# Fitting a nanobody to a TriTu family immunity protein

A surface that mixes charged and nonpolar side chains poses a chemical problem. Covering its nonpolar patches is favorable, but stripping water from the neighboring charges is costly unless they find new partners. The site considered here, on a TriTu family immunity protein from Clostridium beijerinckii, is such a surface, and the binder is a 113-residue nanobody. All structures and binding effects below are computed rather than measured, so they may be mistaken.

Target sequence, possibly one domain of the protein: MHNIFRNWIKEKRNELLKLGVIVEICDFSNEKYKESPDPAQRIYLDTDFYTASICVWESGQMDVQIINISTGEQILYDYKDNLGKDIDFNIILKPYIDKIVEYPKEYKKKF

Starting nanobody: DVQLQASGGGSVQAGGSLRLSCVASQNVSDLASMGWYRQVPGSQRERVALIYDDTILYAGSVEGRFTISRDNAKNSIYLQMNNLKPEDSAVYYCRARKGGLYWGQGTQVTVSS

This is the structural model for those sequences.
């Protein structure tokens, strides 16, 4: 699961950059994560106003956190305990990417 | 743990130029990104320019007027600001990412008409 996510983000990086989204792919190659029974891939996505952290585990778990850079406010936290079998990260991650590219005139908690 | 020291702010007439500098406590080549943000009191802090690997991003409002650059030997980035406008007046912050986000202290830029 997490390797599929890593490959997807590497392929998607340039498209996200055109949207103003800067991607950092976390390197877990030599530390505690090598020996984890449930390995993970974490990335950070930064825009003008927001920073997001997205982590996907081999087990199919995912968490997403979005923070307003200016205020430190957590705008969103989502957790999924199982992403399922037919994974398409373009679909799964679209609401989060749409959220971080928004201007911060948002409607606060209506969603 | 990254420490950042920003400098080079000041006052200038519209159409003038300033150069901001930011020195990092670590090699700038080891950072995932470095760049400049700005904030006017009461407003959101906004990204002005960013270096990310071989990619440079500019805010649309500064493109063609501002140039970000990196000097790895001095662990520094710079923001050359040309053709300054009153709407560029703000506190400018240097930012670095290395897992977490790190900010320098601000440097004031004031552009008078």
């Amino acid at each position: 699961m997490h390797n599929i996510f890593r490959n997807w983000i590497k392929e998607k990086r340039n498209e996200l950059l055109k949207l103003g989204v800067i991607v950092e792919i976390c390197d877990f190659s030599n530390e505690k994560y090598k020996e984890s029974p449930d390995p993970a891939q974490r990335i950070y996505l930064d825009t003008d106003f927001y920073t997001a952290s997205i982590c996907v585990w081999e087990s199919g778990q995912m968490d997403v956190q979005i923070i307003n850079i200016s205020t430190g406010e957590q705008i969103l936290y989502d957790y999924k305990d199982n992403l399922g079998k037919d994974i398409d990260f373009n679909i799964i991650l679209k609401p989060y990417i749409d959220k971080i590219v928004e201007y911060p005139k948002e409607y606060k908690k209506k969603f | 743990d990254v420490q950042l020291q920003a400098s080079g702010g000041g006052s200038v007439q519209a159409g003038g130029s300033l150069r901001l500098s930011c020195v990092a406590s670590q090699n700038v080549s080891d950072l995932a990104s470095m760049g400049w943000y700005r904030q006017v009191p009461g407003s959101q802090r906004e990204r002005v320019a960013l270096i990310y690997d071989d990619t440079i991003l500019y805010a649309g409002s500064v493109e063609g007027r501002f140039t970000i650059s990196r000097d790895n030997a001095k662990n520094s980035i710079y923001l050359q600001m040309n053709n300054l406008k009153p709407e560029d007046s703000a506190v400018y912050y240097c930012r670095a990412r290395k897992g977490g986000l790190y900010w320098g202290q601000g440097t004031q830029v004031t552009v008078s008409s």

Numbering runs sequentially along each chain and follows no antibody scheme. Each step mutates the incumbent, the best nanobody so far, and is judged against it.

## 1. Y52→I, D53→K and L101→S

The starting design has no reliably modelled pose, so the contacts of its Y52 and D53 in CDR2 and L101 in CDR3 are unknown. Would this variant bind more weakly or more strongly?

Result: More weakly, by prediction. The pose remains unsettled, so no contact explains the decline.

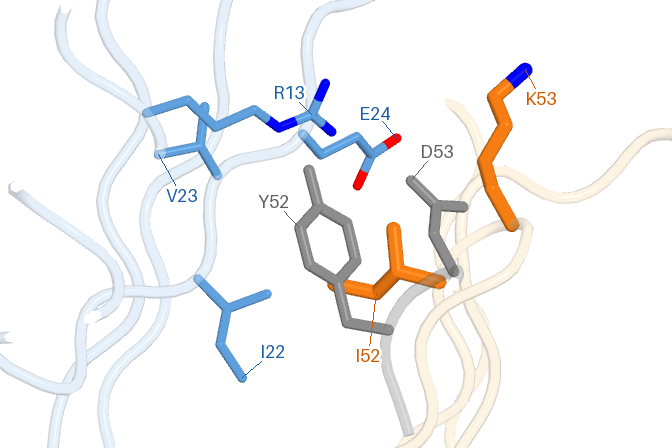
Y52→I and D53→K beside target R13, I22, V23 and E24, with old side chains gray, new ones orange and target residues blue. Only one of the repeated predictions is pictured each time, with dashes for its possible hydrogen bonds; the text goes by what most predictions agree on, which may be fewer bonds.

## 2. V28→I, D53→G and I56→A

These mutations enlarge a CDR1 side chain and cut back two in CDR2, all without known partners. Do they undermine the incumbent?

Result: Yes, predicted binding suffers. Neither design settles convincingly on the target, which leaves the cause open.

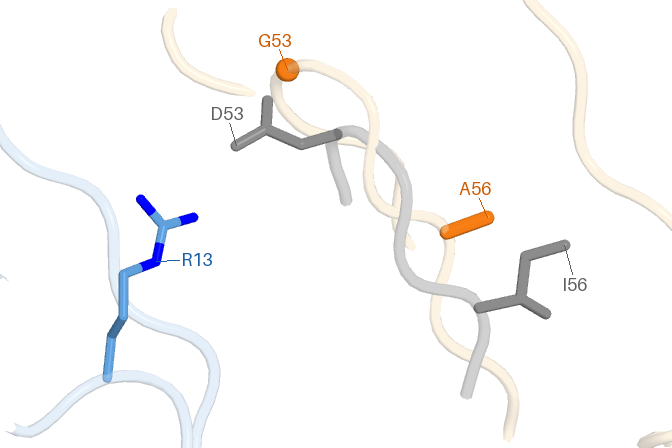
D53→G and I56→A, shown with target R13.

## 3. V28→I, A32→V and R95→I

Binder V28 and A32 in CDR1 grow, while R95 in CDR3 loses its charge. None has established contacts. Would you expect this to help the binder engage the target?

Result: Yes, it is predicted to help, and all three mutations carry forward. A credible pose appears, with binder V32 against target E24, while binder I28 and I95 make no consistent contact. Valine may improve the fit and the isoleucines may shape the loops, but the credit cannot be divided.

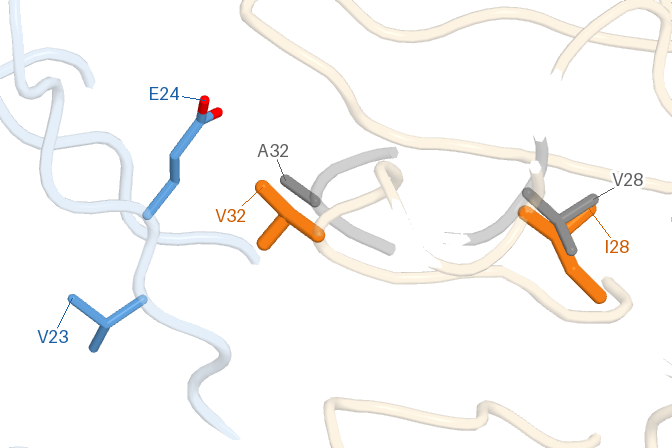
A32→V and V28→I, shown with target V23 and E24.

## 4. L50→F

Binder L50 in CDR2 rests against target I22. Does an aromatic ring here outperform the incumbent's leucine?

Result: No, they are predicted to perform alike, and leucine stays. Phenylalanine also meets target I22, while binder L101 loses contact with target I69. The position seems to accept either hydrophobic side chain without rewarding the larger one.

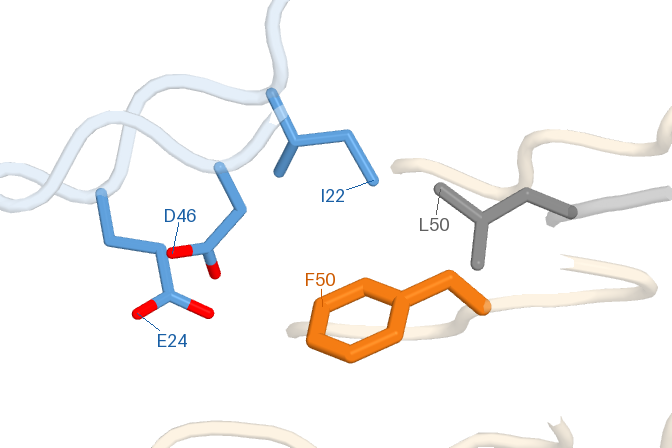
L50→F, shown with target I22, E24 and D46.

## 5. Y52→P, T55→M and R97→Y

Binder Y52 lies against target R13, L17, I22 and V23, and binder T55, also in CDR2, touches target L17. In CDR3, binder R97 forms salt bridges with target E24 and D46, leans on target Y44 and hydrogen-bonds to target T51. What binding outcome do you expect?

Result: Predicted binding is severely impaired, and no dependable pose remains. Losing the tyrosine's packing or the arginine's charge pairing could explain this, as could proline's constraint on the loop.

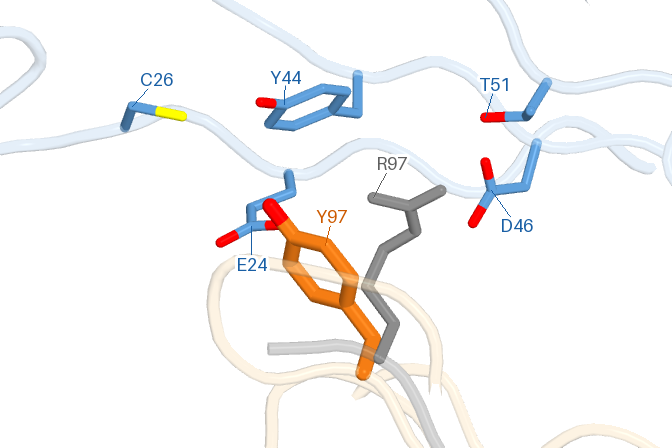
R97→Y laid onto the earlier design's pose, with target E24, C26, Y44, D46 and T51.

## 6. S33→P, L57→I and G99→L

Binder S33 in CDR1 grazes target I22, and binder L57 in CDR2 contacts target L17 and I22. The backbone of binder G99 in CDR3 hydrogen-bonds to target E24. Is binding better after these mutations?

Result: No, it is predicted to be worse, and the pose becomes uncertain. Adding proline and removing glycine both restrict the backbone, which may distort the loops, though no single mutation can be blamed.

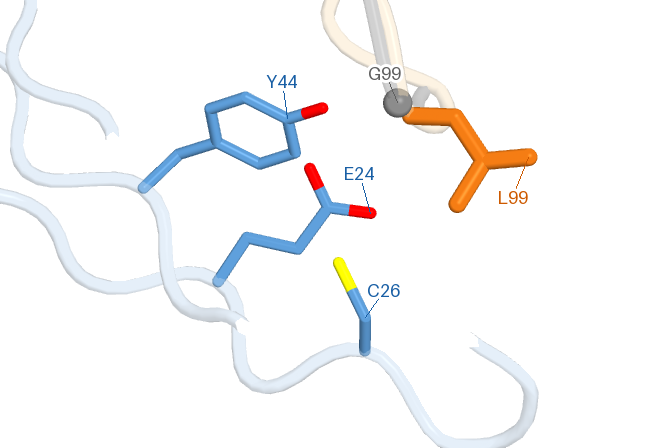
G99→L laid onto the earlier design's pose, with target E24, C26 and Y44.

## 7. Y52→W

Besides nestling among target R13, L17, I22 and V23, binder Y52 hydrogen-bonds to that arginine and to the backbone of that valine. Would tryptophan make binding weaker or stronger?

Result: Much weaker, the prediction says. The variant has no trustworthy placement. The larger indole probably fits poorly and cannot reproduce the hydrogen bonds of the tyrosine hydroxyl.

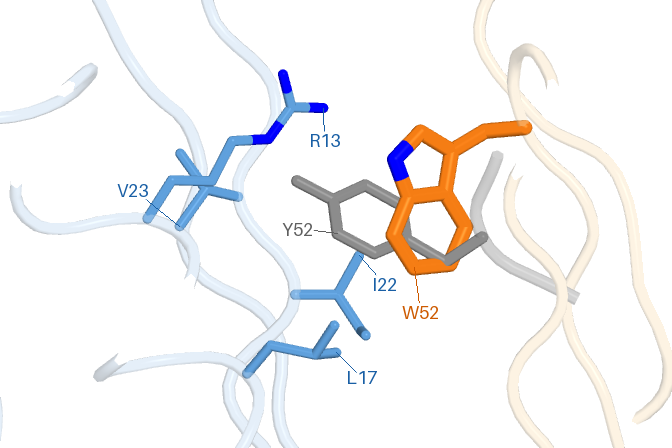
Y52→W, shown with target R13, L17, I22 and V23.

## 8. Y52→F, L57→H and L101→I

Binder Y52 hydrogen-bonds to target R13 and V23, binder L57 touches target L17 and I22, and binder L101 touches target T51 and I69. Does changing them together undermine the incumbent?

Result: Yes, expected binding declines and the pose loses definition. Phenylalanine keeps the ring but lacks the hydroxyl, and histidine brings polarity to a nonpolar contact. Both are plausible causes, but neither is isolated.

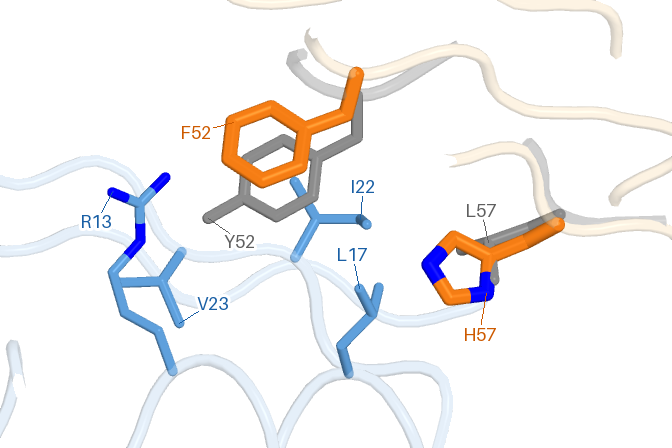
Y52→F and L57→H laid onto the earlier design's pose, with target R13, L17, I22 and V23.

## 9. V32→A, S33→A and D53→G

Binder V32 meets target E24, binder S33 brushes target I22, and binder D53 forms a salt bridge with target R13. Would you expect trimming all three to help?

Result: No, predicted engagement seems unaffected, and the incumbent stays. Binder A32 still reaches target E24, but binder A33 and G53 have no lasting contacts, and binder L101 slips off target T51. Either the salt bridge is worth little or gains and losses cancel.

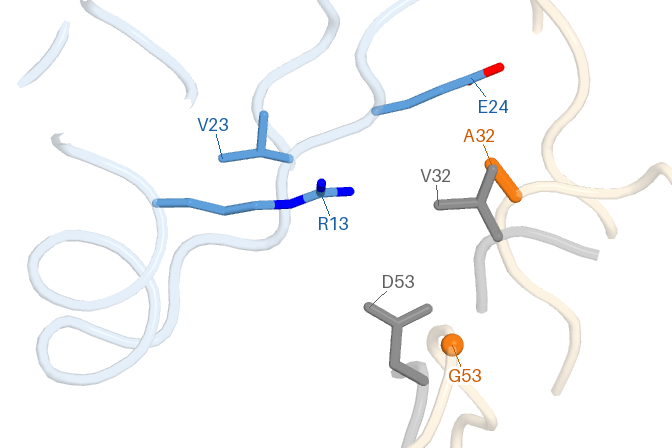
V32→A and D53→G, shown with target R13, V23 and E24.

## 10. Y52→I

Binder Y52 supplies both packing and hydrogen bonds in the patch formed by target R13, L17, I22 and V23. Does purely nonpolar isoleucine outperform it?

Result: No, it is predicted to underperform badly, with no clear pose. Hydrophobicity alone appears insufficient, perhaps because isoleucine has neither the ring's reach nor its polar tip.

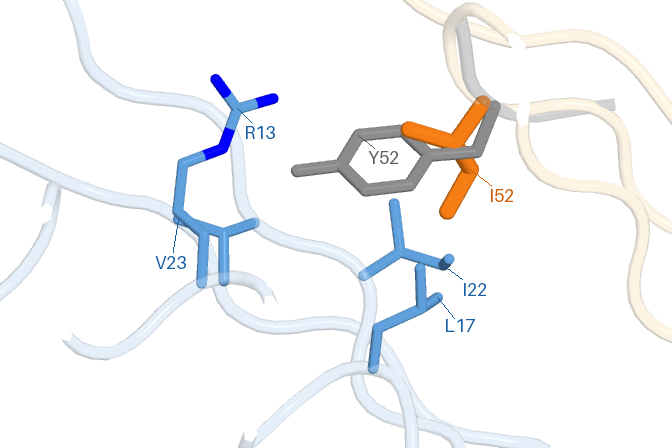
Y52→I laid onto the earlier design's pose, with target R13, L17, I22 and V23.

## 11. Y52→D

Binder Y52 hydrogen-bonds to the positively charged target R13, and aspartate brings a negative charge to this position. What is the expected outcome relative to the incumbent?

Result: Computed binding is greatly impaired, and the complex is poorly defined. Aspartate is probably too short and polar to cover target L17, I22 and V23, whatever attraction it offers the arginine.

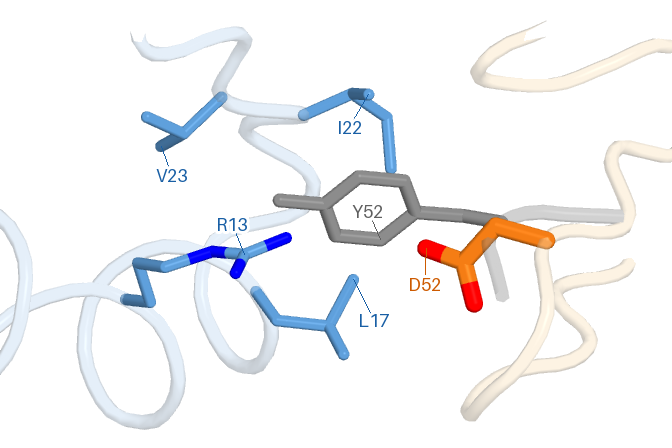
Y52→D laid onto the earlier design's pose, with target R13, L17, I22 and V23.

## 12. V32→K, R97→Y and G99→Y

Binder V32, R97 and G99 all meet target E24, through packing, a salt bridge and a backbone hydrogen bond respectively. The arginine also engages target Y44, D46 and T51. Is binding better after these mutations?

Result: No, it is predicted to be far worse, and no firm pose emerges. Lysine apparently cannot compensate for the other changes, and the added bulk may crowd target E24. The individual effects remain unresolved.

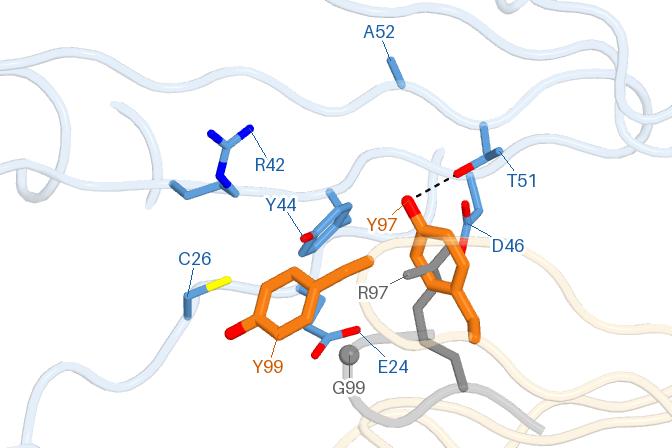
R97→Y and G99→Y, shown with target residues including E24, Y44, D46 and T51.

## 13. V32→Y

The compact binder V32 sits against target E24. Would tyrosine, with more surface and a hydroxyl, give weaker or stronger binding?

Result: Far weaker, as modelled. The binder can no longer be placed with confidence. Since both alanine and valine can make this contact, a reasonable inference is that the space suits small side chains.

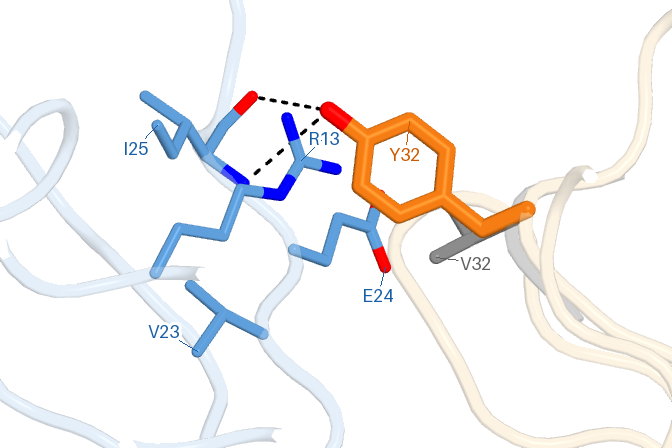
V32→Y, shown with target R13, V23, E24 and I25.

## 14. V32→A, D53→G and T55→I

Binder V32 touches target E24, binder D53 pairs with target R13, and binder T55 rests on target L17. Do these mutations undermine the incumbent?

Result: Yes, predicted binding falls, and the new contacts cannot be assigned. The first two mutations also appear in the neutral step 9, so isoleucine at 55 may be unfavorable, or S33→A may offset a cost in that step.

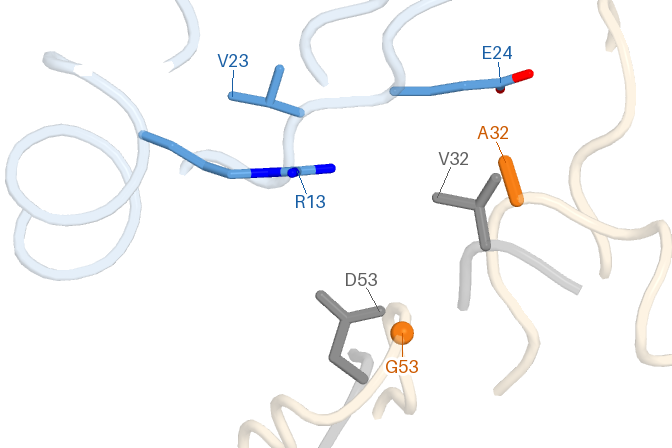
V32→A and D53→G, shown with target R13, V23 and E24.

## 15. S33→A

Binder S33 makes only glancing contact with target I22. Would you expect removing its hydroxyl to help engagement?

Result: Yes, it is predicted to help greatly, and this variant becomes the incumbent. Alanine still only skims target I22. In the binder's framework, however, Q44 gains hydrogen bonds to target S70 and E106, and binder E46 gains one to target Y107. Binder L57 loses contact with target I22.

Removing a polar group beside a nonpolar residue may let the whole nanobody seat better, though the local contact does not explain so large a gain. Comparison with step 9 suggests that V32→A and D53→G together cancel the benefit.

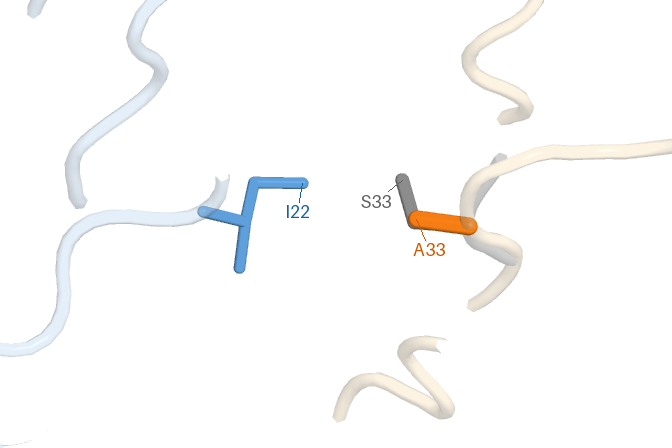
S33→A, shown with target I22.

## 16. T55→D

Binder T55 lies against target L17, a helical residue near target R13. Does aspartate outperform threonine here?

Result: No, their computed binding is alike, so threonine stays. Aspartate keeps the contact with target L17 and gains no salt bridge, which may be why its charge makes little difference.

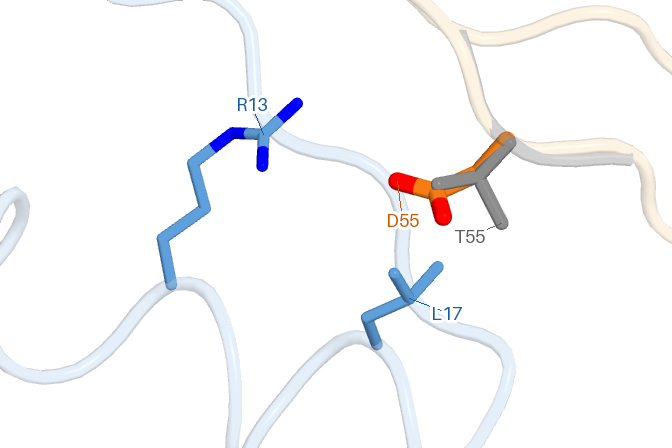
T55→D, shown with target R13 and L17.

## 17. V32→L, Y52→R and K98→E

Binder V32 contacts target E24, which binder K98 in CDR3 only just reaches. Binder Y52 covers target L17, I22 and V23 and hydrogen-bonds to target R13 and the target V23 backbone. What outcome do you expect?

Result: Predicted binding is sharply impaired, without a reliable pose. The new arginine may repel target R13 and the new glutamate may repel target E24, although losing the tyrosine could be enough by itself.

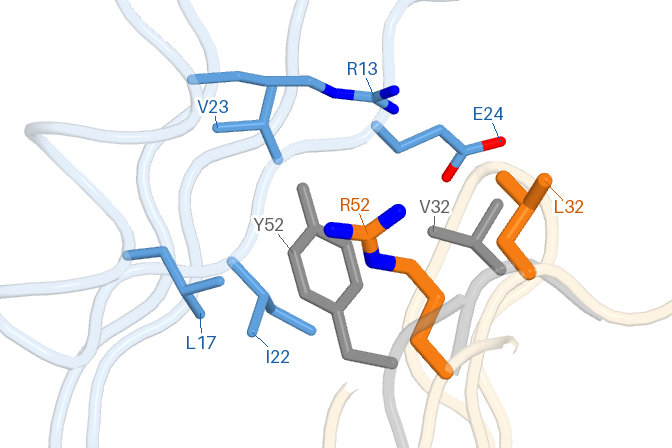
Y52→R and V32→L laid onto the earlier design's pose, with target R13, L17, I22, V23 and E24.

## 18. M34→I, T55→D and L101→I

Binder M34 in CDR1 has no regular partner on the target. Binder T55 touches target L17, and binder L101 touches target T51 and I69. Is binding better after these mutations?

Result: Yes, it is predicted to be better, and all three carry forward. The mutated positions keep the same partners, with binder I34 still making no consistent contact. Framework Y37 of the binder gains a hydrogen bond to the backbone of target D48 but leaves target I69. Hydrogen bonds from binder Q44 to target S70 and from binder R47 to the target D46 backbone disappear.

These exchanges do not clearly explain the gain. Because T55→D alone is neutral, one or both isoleucines probably contribute, perhaps by adjusting how the binder sits.

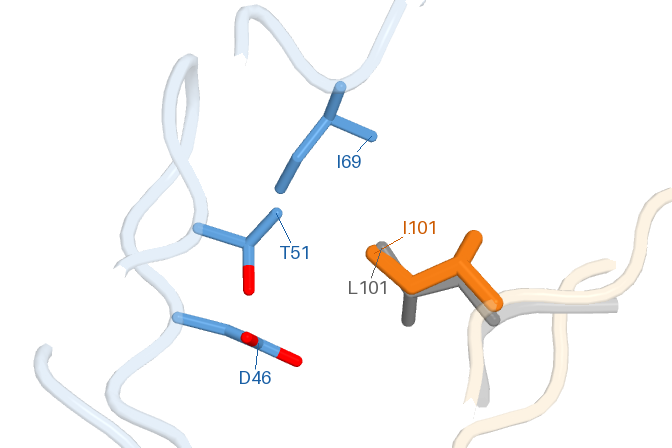
L101→I, shown with target D46, T51 and I69.

## 19. D53→G

Binder D53 forms a salt bridge with target R13. Would flexible glycine make binding weaker or stronger?

Result: Probably neither, as the predictions are roughly equal, and aspartate stays. Glycine makes no persistent contact, while binder R47 regains its hydrogen bond to the target D46 backbone and settles against target T47. The salt bridge seems dispensable, or is offset by these gains. This points to V32→A as the likelier cost in step 9, although the backgrounds differ.

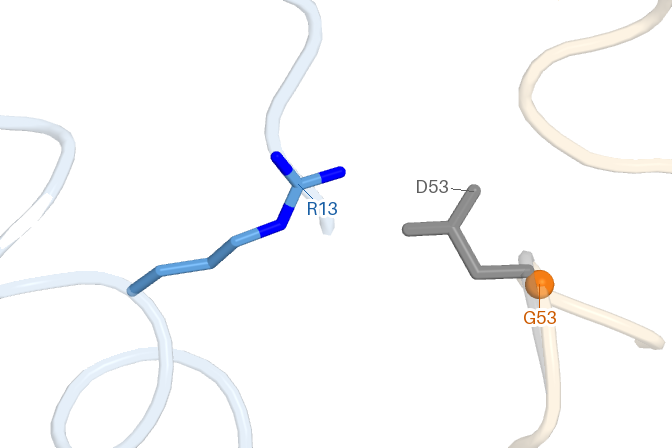
D53→G, shown with target R13.

## What this target wants from a binder

The best design is the incumbent from step 18, carrying V28→I, A32→V, S33→A, M34→I, T55→D, R95→I and L101→I. It is predicted to bind far better than the start, with moderate confidence in the modelled interface.

Final nanobody: DVQLQASGGGSVQAGGSLRLSCVASQNISDLVAIGWYRQVPGSQRERVALIYDDDILYAGSVEGRFTISRDNAKNSIYLQMNNLKPEDSAVYYCIARKGGIYWGQGTQVTVSS

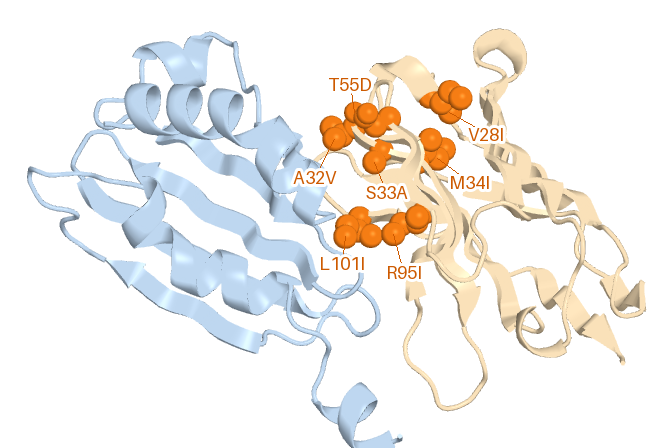
The whole final complex, with the target pale blue, the binder pale orange and side chains that differ from the start as orange spheres.

The predictions most clearly favor tyrosine at binder position 52, where it covers target L17, I22 and V23 while hydrogen-bonding to target R13 and the target V23 backbone. Tryptophan, isoleucine and aspartate each do far worse. Binder L50 and L57 extend this nonpolar contact, while phenylalanine at 50, glycine at 53 and either threonine or aspartate at 55 are tolerated.

At target E24 and D46, the models favor a positive arginine at binder position 97 and a backbone hydrogen bond from binder G99, though neither is tested alone. They also favor small nonpolar residues in CDR1, with valine at 32 and especially alanine at 33.

Binder I101 and W103 supply hydrophobic cover for target I69. The framework adds a largely polar network, with binder Y37 and R47 meeting target T47 and D48, binder Q44 and R45 gathering around target S70, and binder G42 reaching target K110.

The predictions argue against replacing binder Y52 or putting a bulky ring at 32 and, less certainly, against removing the charge at 97, enlarging 99 or introducing proline into the contact loops.